Substitutions in a minibinder against an HTH gntR-type domain-containing protein

The target was an HTH gntR-type domain-containing protein from Micromonosporaceae.

Target sequence: MPYAQPLWRQIREDLRAKIRVGIYPPGSKLPSTRLLAEEYDTSHMTVRRALDSMIELGELVGRMGIGVFVADTSEQDS

Starting binder sequence: DPYEREALRKGDEFLAKVRRIFEELAAAGLTIEEIVAILQGEFEGFKRRQAGLVGLLPPDRAAAVHRQFFFDFYALLVELKRKYERDQ

Predicted structure:
Amino acid sequence: MPYAQPLWRQIREDLRAKIRVGIYPPGSKLPSTRLLAEEYDTSHMTVRRALDSMIELGELVGRMGIGVFVADTSEQDS
Amino acid sequence: DPYEREALRKGDEFLAKVRRIFEELAAAGLTIEEIVAILQGEFEGFKRRQAGLVGLLPPDRAAAVHRQFFFDFYALLVELKRKYERDQ
């Protein structure tokens, strides 16, 4: 009987899926942590853990006081 | 819980509909962006139609079912997009 992945990992995969299909384009700002927590019906900390993991991996970019953004591959090419 | 089973069954029916619609619109020449926008509208309608049944569940089960709906939906969109790109 397989155990489910932690919810924060499931949220991470869902955010990746949305990025891949174009819901969150490169360079765009994600909804706030509060709105994401409402969407996923979970805590701010659970969402933050998913976002921090993706920032560490370079998939998202945190901009203090402004928000979290999808990494822009065109900037990487520059 | 018979309500949870019915909600999950309706989710599976919706995923089959999503696959069919995706394939039809792709064959009709719509872009991935256009198809995704249409299917997001369908998904919003689906969520509204299931709100009553999901609302009969204990709050934690309702949350889990609701999350399952969109986890499955977006995973399927990724699968279909990859297949579409391979077939091009």

Every structure and binding effect described here was predicted by computation, not measured.

1. R67Y and F71D together made the binder far worse at holding the target, according to the prediction. In the starting design, the reference until a variant beat it, both residues sat on helix 3. Arg67 lay against target Leu7 and Tyr40 and hydrogen-bonded to the backbone of Tyr40 and Asp41, while binder Phe71 contacted target Leu7, Gln10, Asp14 and Tyr40. The variant could not be placed reliably on the target, and this step alone could not separate the two substitutions.

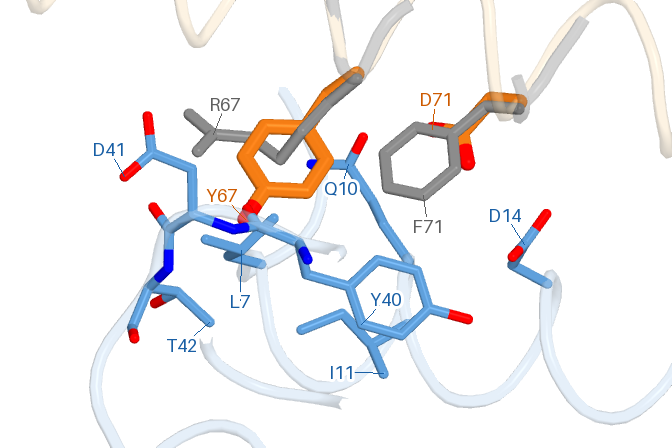
R67Y and F71D laid onto the reference pose near target Leu7, Asp14, Tyr40 and Asp41, with old side chains gray, new ones orange and target residues blue. Here and below, any dashes link polar atoms that lie close in one sampled model; only those that persist from model to model count as bonds in the text.

2. Incorporating L25G and Q40V reduced predicted affinity. Binder position 25, on helix 1, had no consistent target contact before or after. On helix 2, Gln40 had rested against target Ile23, which valine only grazed. Binder Glu85 gained a salt bridge to target Arg20, although binder Lys81 also brought its positive charge near that arginine. Glycine may have destabilized helix 1, but neither substitution was tested alone.

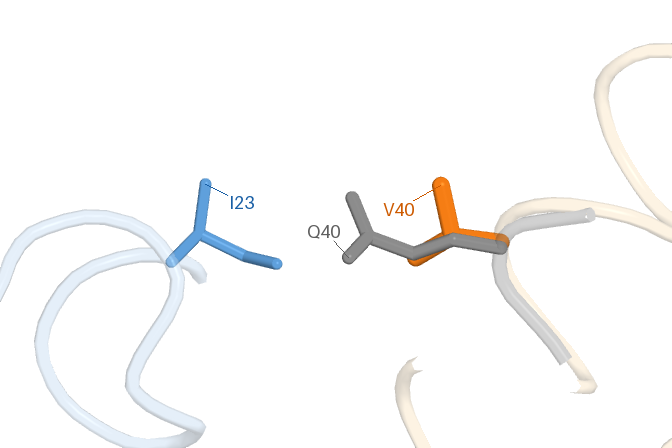
Q40V beside target Ile23.

3. In this model, Q40L appeared to leave the binder far worse at binding the target. Leucine might seem a natural partner for target Ile23, the hydrophobic residue that Gln40 touched, yet no dependable binding pose emerged. The contacts did not explain so large a loss.

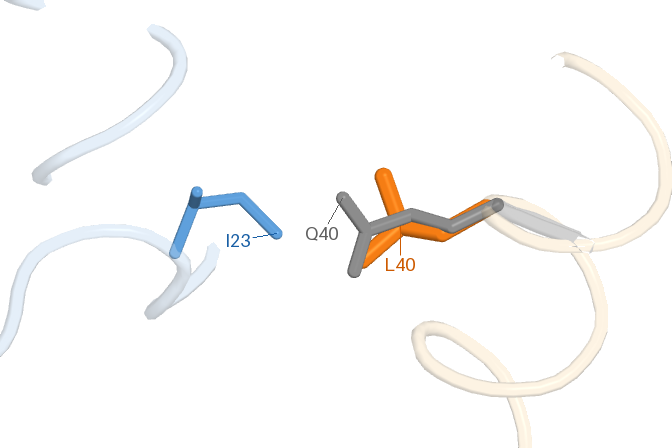
Q40L laid onto the reference pose beside target Ile23.

4. The takeaway for F70W with Y74N was that predicted binding deteriorated sharply. On helix 3, Phe70 had contacted target Asp14 and Tyr40, and binder Tyr74 had lain against target Lys18 and Ile23. The tryptophan met target Glu39 and Tyr40, while the asparagine hydrogen-bonded to Asp14 and Lys18. The binder shifted, losing its Gln40 contact with target Ile23, its Ala63 contact with target Asp41 and its Arg67 bond to the target Tyr40 backbone. The new hydrogen bonds apparently could not make up for that.

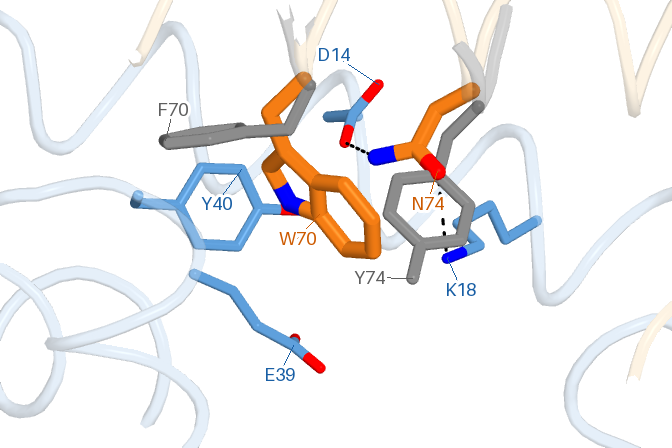
F70W and Y74N with target Asp14, Lys18, Glu39 and Tyr40, the old binder laid onto the new pose.

5. According to the prediction, F70Y with R82W made the binder worse at holding the target. Tyr70 kept the phenylalanine's contacts and added hydrogen bonds to target Lys18 and Glu39. Further along helix 3, Trp82 removed a positive charge near target Arg20 but found no lasting contact. Binder Phe71 gained target Ile11, while binder Arg67 stopped resting against target Tyr40. That loss may have outweighed the gains, though it could not be assigned to either substitution.

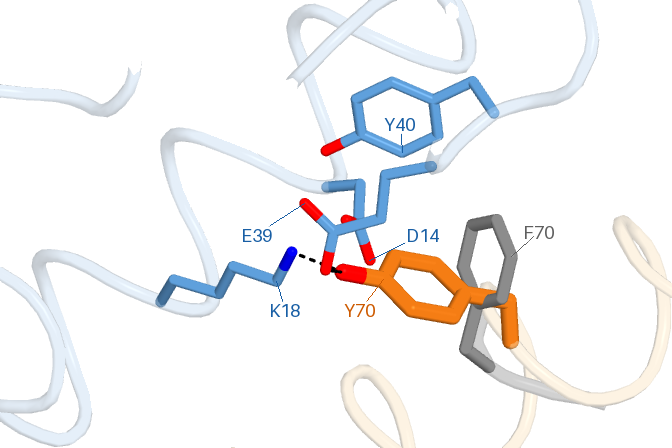
F70Y with target Asp14, Lys18, Glu39 and Tyr40.

6. Incorporating R67K greatly reduced computed affinity, and the variant had no trustworthy pose. Lysine kept the positive charge, so charge alone seemed insufficient. Arginine's flat guanidinium group can donate hydrogen bonds in several directions, which probably suited the backbone of target Tyr40 and Asp41 better than lysine's amine did.

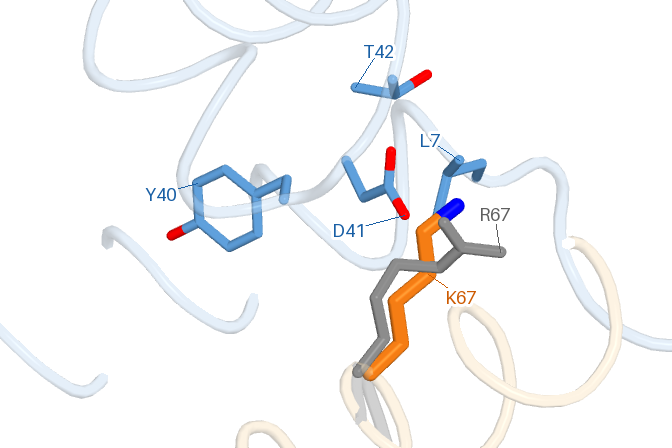
R67K laid onto the reference pose near target Leu7, Tyr40, Asp41 and Thr42.

7. In this model, A63L appeared to leave the binder much worse at binding. Ala63, on helix 3, had sat against Asp41 in a target loop, and with leucine the complex became uncertain. A spot that accommodated a methyl group plausibly had no room for a larger, greasy side chain beside a charged residue.

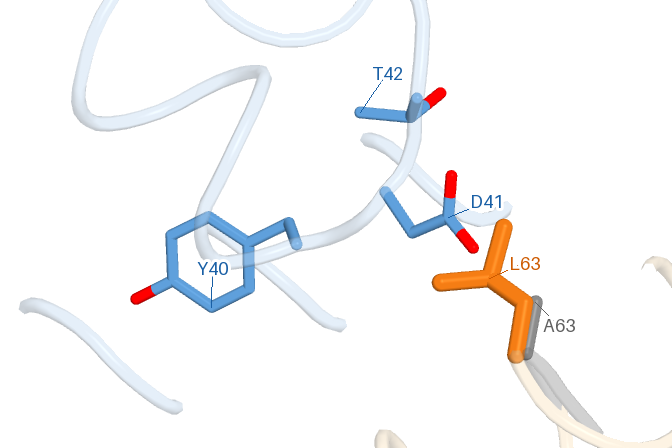
A63L laid onto the reference pose near target Tyr40, Asp41 and Thr42.

8. For H66F with L77F, the takeaway was a steep deterioration in predicted binding. Both helix 3 residues had been peripheral, with His66 just brushing target Glu39 and Leu77 just reaching target Val21. The added aromatic bulk gave no reliable pose, so the contacts could not show which substitution did the damage, or how.

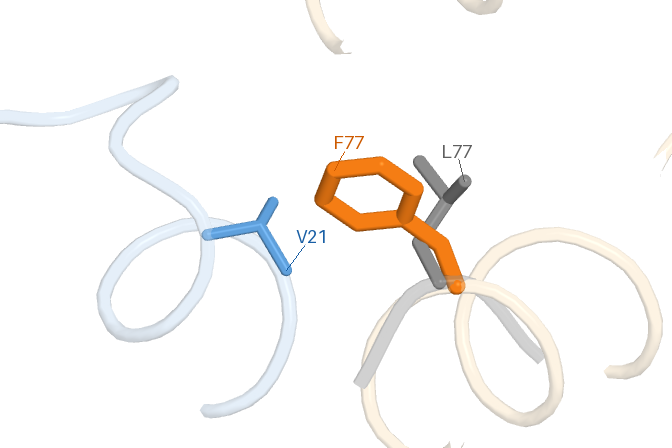
L77F laid onto the reference pose beside target Val21.

9. R67M made the binder far worse at holding the target, according to the prediction, and left its placement unresolved. Methionine resembles the long nonpolar stem of arginine but cannot donate hydrogen bonds to the backbone of target Tyr40 and Asp41. Together with R67K, this suggested that the position depended on the guanidinium group itself.

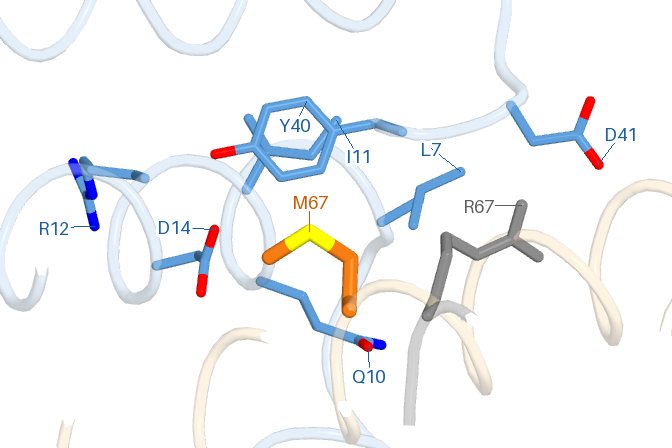
R67M with target residues including Leu7, Gln10, Tyr40 and Asp41.

10. Incorporating K81R cut expected affinity severely. Lys81, late in helix 3, had leaned on target Val21, and the arginine variant had no well-defined pose. A bulkier cation may have been awkward so near target Arg20, but the contacts offered little explanation for such a large response to a conservative change.

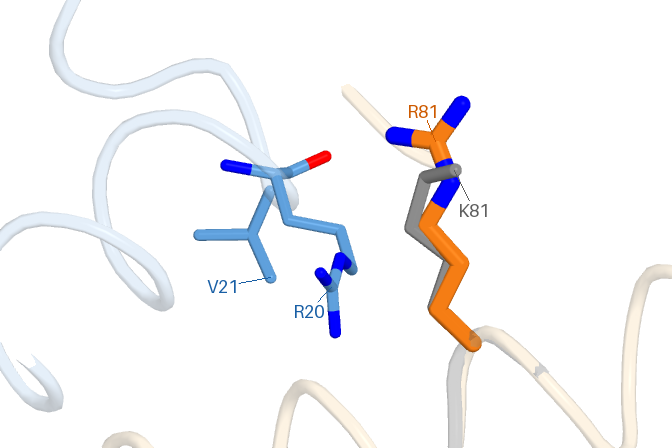
K81R laid onto the reference pose near target Arg20 and Val21.

11. In this model, F71D alone appeared to leave the binder far worse at binding, with no credible pose. It replaced the ring lying among target Leu7, Gln10, Asp14 and Tyr40 with a short carboxylate, which probably both removed hydrophobic packing and repelled Asp14. F71D was therefore enough to account for step 1, and the effect of R67Y remained unknown.

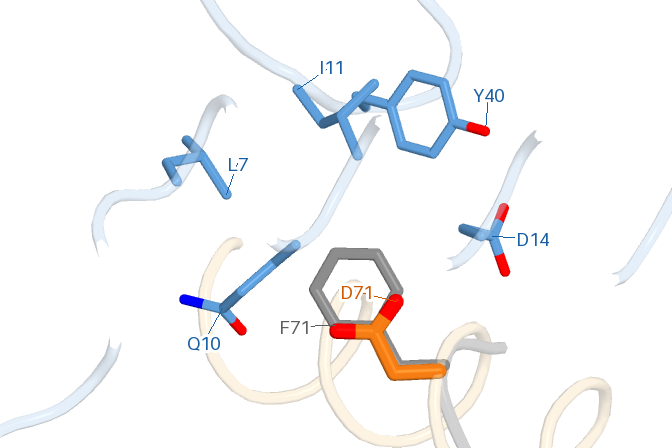
F71D laid onto the reference pose among target Leu7, Gln10, Ile11, Asp14 and Tyr40.

12. The takeaway for V36I was that predicted binding improved. Val36, on helix 2, had only skimmed target Val21 and Ile23, whereas isoleucine settled against Val21. Binder Lys81 also gained a hydrogen bond to the backbone of target Arg20. The extra carbon likely closed a small hydrophobic gap while preserving the branched shape. This variant became the reference.

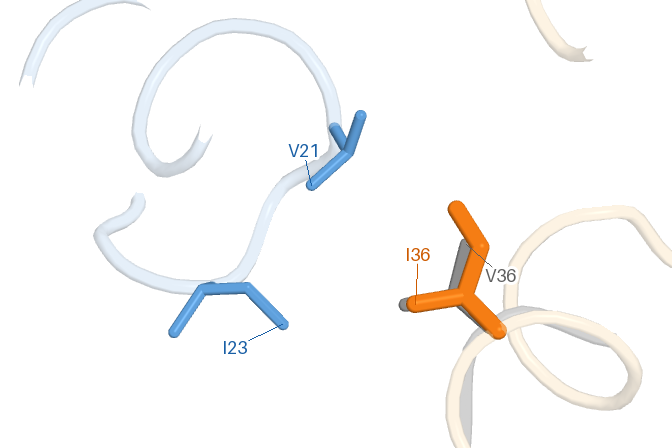
V36I beside target Val21 and Ile23.

13. According to the prediction, K81W made the binder much worse at holding the target. In the new reference, Lys81 both touched target Val21 and bonded to the Arg20 backbone, but with tryptophan no convincing complex formed. As arginine had also fared badly, the site seemed to favor lysine's slim, flexible chain over broader groups.

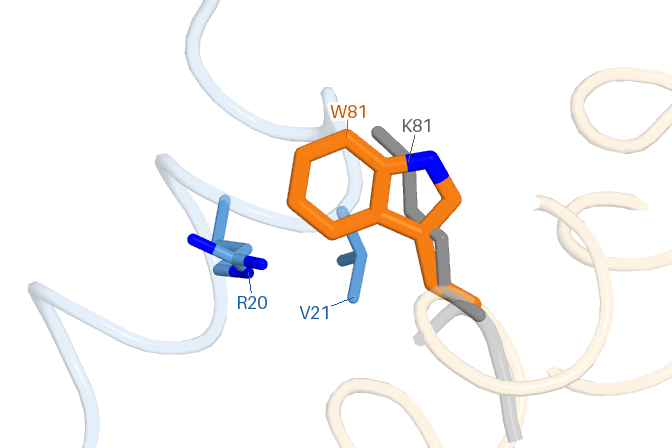
K81W laid onto the reference pose near target Arg20 and Val21.

14. Incorporating F71Y lowered modelled affinity drastically and left no dependable pose. Phe71 was by now surrounded by target Leu7, Gln10, Ile11, Asp14 and Tyr40. Tyrosine added only a hydroxyl, which presumably lacked either room or a hydrogen-bond partner there. Like F71D, it pointed to a pocket that preferred a wholly nonpolar side chain.

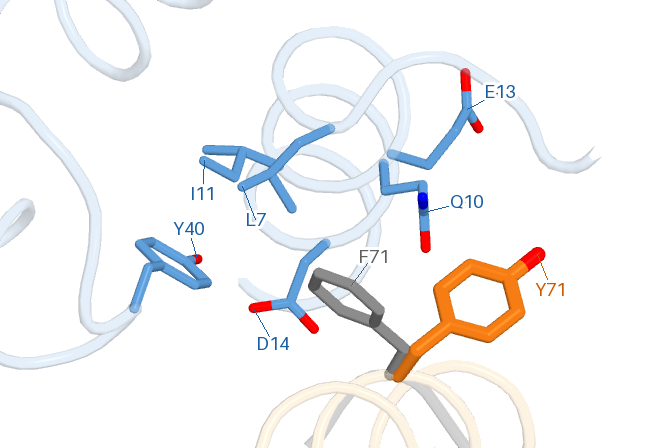
F71Y laid onto the reference pose among target Leu7, Gln10, Ile11, Glu13, Asp14 and Tyr40.

15. In this model, Q40N appeared to leave the binder worse at binding the target. Asparagine kept the amide but was a carbon shorter, and the contact with target Ile23 faded to a light touch. Lost reach may have contributed, although the leucine result showed that length alone did not explain this position.

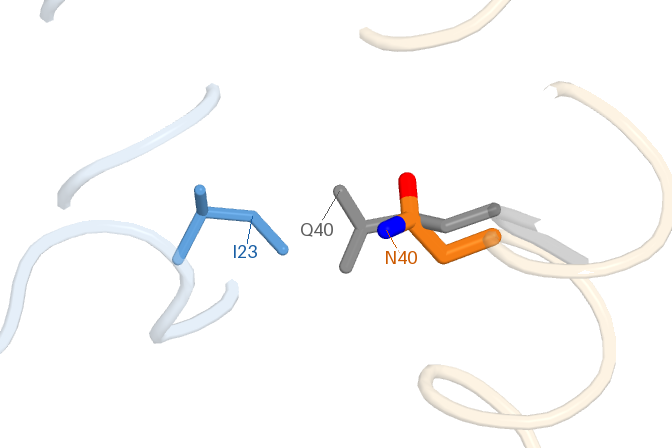
Q40N beside target Ile23.

16. For H66R, the takeaway was improved predicted binding, and the variant, still carrying V36I, became the reference. The contacts did not explain the gain. His66 had grazed target Glu39, Arg66 had no persistent partner, and binder Ile36 and Gln40 eased away from target Val21 and Ile23, respectively. Longer-range attraction to the acidic target residues Glu39 and Asp41 was one possible cause.

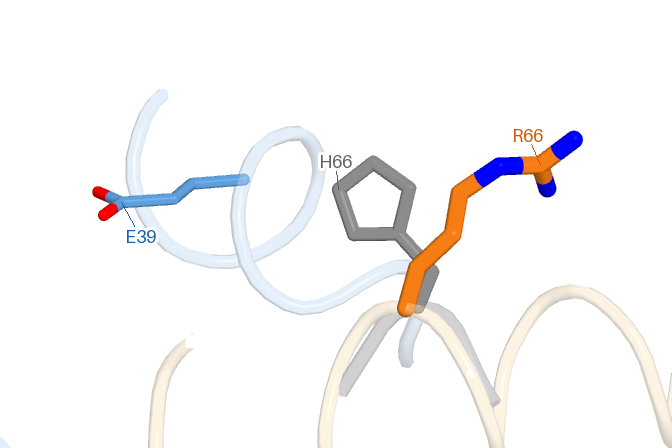
H66R beside target Glu39.

17. According to the prediction, Q40V with F70I made the binder better at holding the target, and both were kept. Val40 touched target Ile23 only lightly, as Gln40 had in the reference. Ile70 gave up the phenylalanine's contacts with target Asp14 and Tyr40 and rested against Glu39. Meanwhile binder Arg66 formed a salt bridge with target Asp41, binder Ile36 returned to target Val21, and binder Tyr74 regained target Ile23. The smaller side chains may have let the helices seat better, but neither substitution could be credited separately.

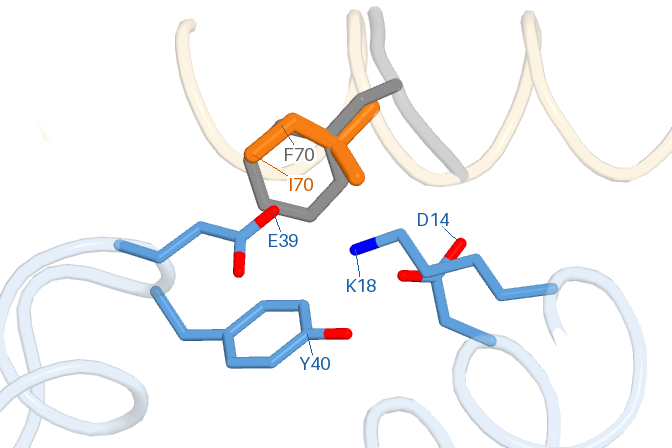
F70I with target Asp14, Lys18, Glu39 and Tyr40.

The best design overall came from step 17 and carried V36I, Q40V, H66R and F70I. It was predicted to bind far better than the starting design, and its interface was modelled with confidence.

Final binder sequence: DPYEREALRKGDEFLAKVRRIFEELAAAGLTIEEIIAILVGEFEGFKRRQAGLVGLLPPDRAAAVRRQFIFDFYALLVELKRKYERDQ

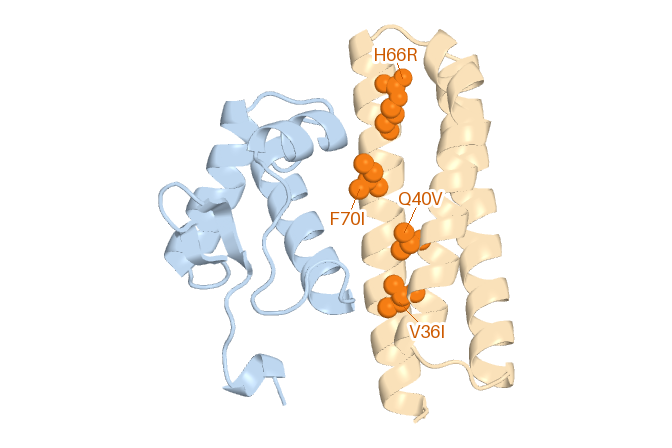
The whole final complex, with the target pale blue, the binder pale orange and the side chains that differ from the start as orange spheres.

For this target, the predictions favored an interface carried by binder helix 3, with support from helix 2. They preferred arginine at binder position 67, lying against target Leu7 and Tyr40 and bonding to the Tyr40 and Asp41 backbone, and phenylalanine at 71, among target Leu7, Gln10, Ile11, Asp14 and Tyr40. Near the target's acidic Glu39 and Asp41, they favored a small alanine at binder position 63 and a positive arginine at 66. Isoleucine at 70 did well in combination with valine at 40.

At the other end of the site, the favored design surrounded target Val21 with binder Ile36, Leu77, Val78 and Lys81, and laid binder Tyr74 across target Lys18 and Ile23. Target Arg20 took a backbone hydrogen bond from binder Lys81 and formed a salt bridge with binder Glu85. Of these choices, only isoleucine at 36 and lysine at 81 were supported by single substitutions.

The predictions argued against lysine or methionine at binder position 67, polar groups at 71, extra bulk at 63 or 81, and leucine or asparagine at 40. Larger aromatics at 70, asparagine at 74 and phenylalanine at 66 and 77 also fared poorly, though only in paired substitutions. Neither chemical similarity nor additional hydrogen bonds guaranteed that predicted binding would be preserved.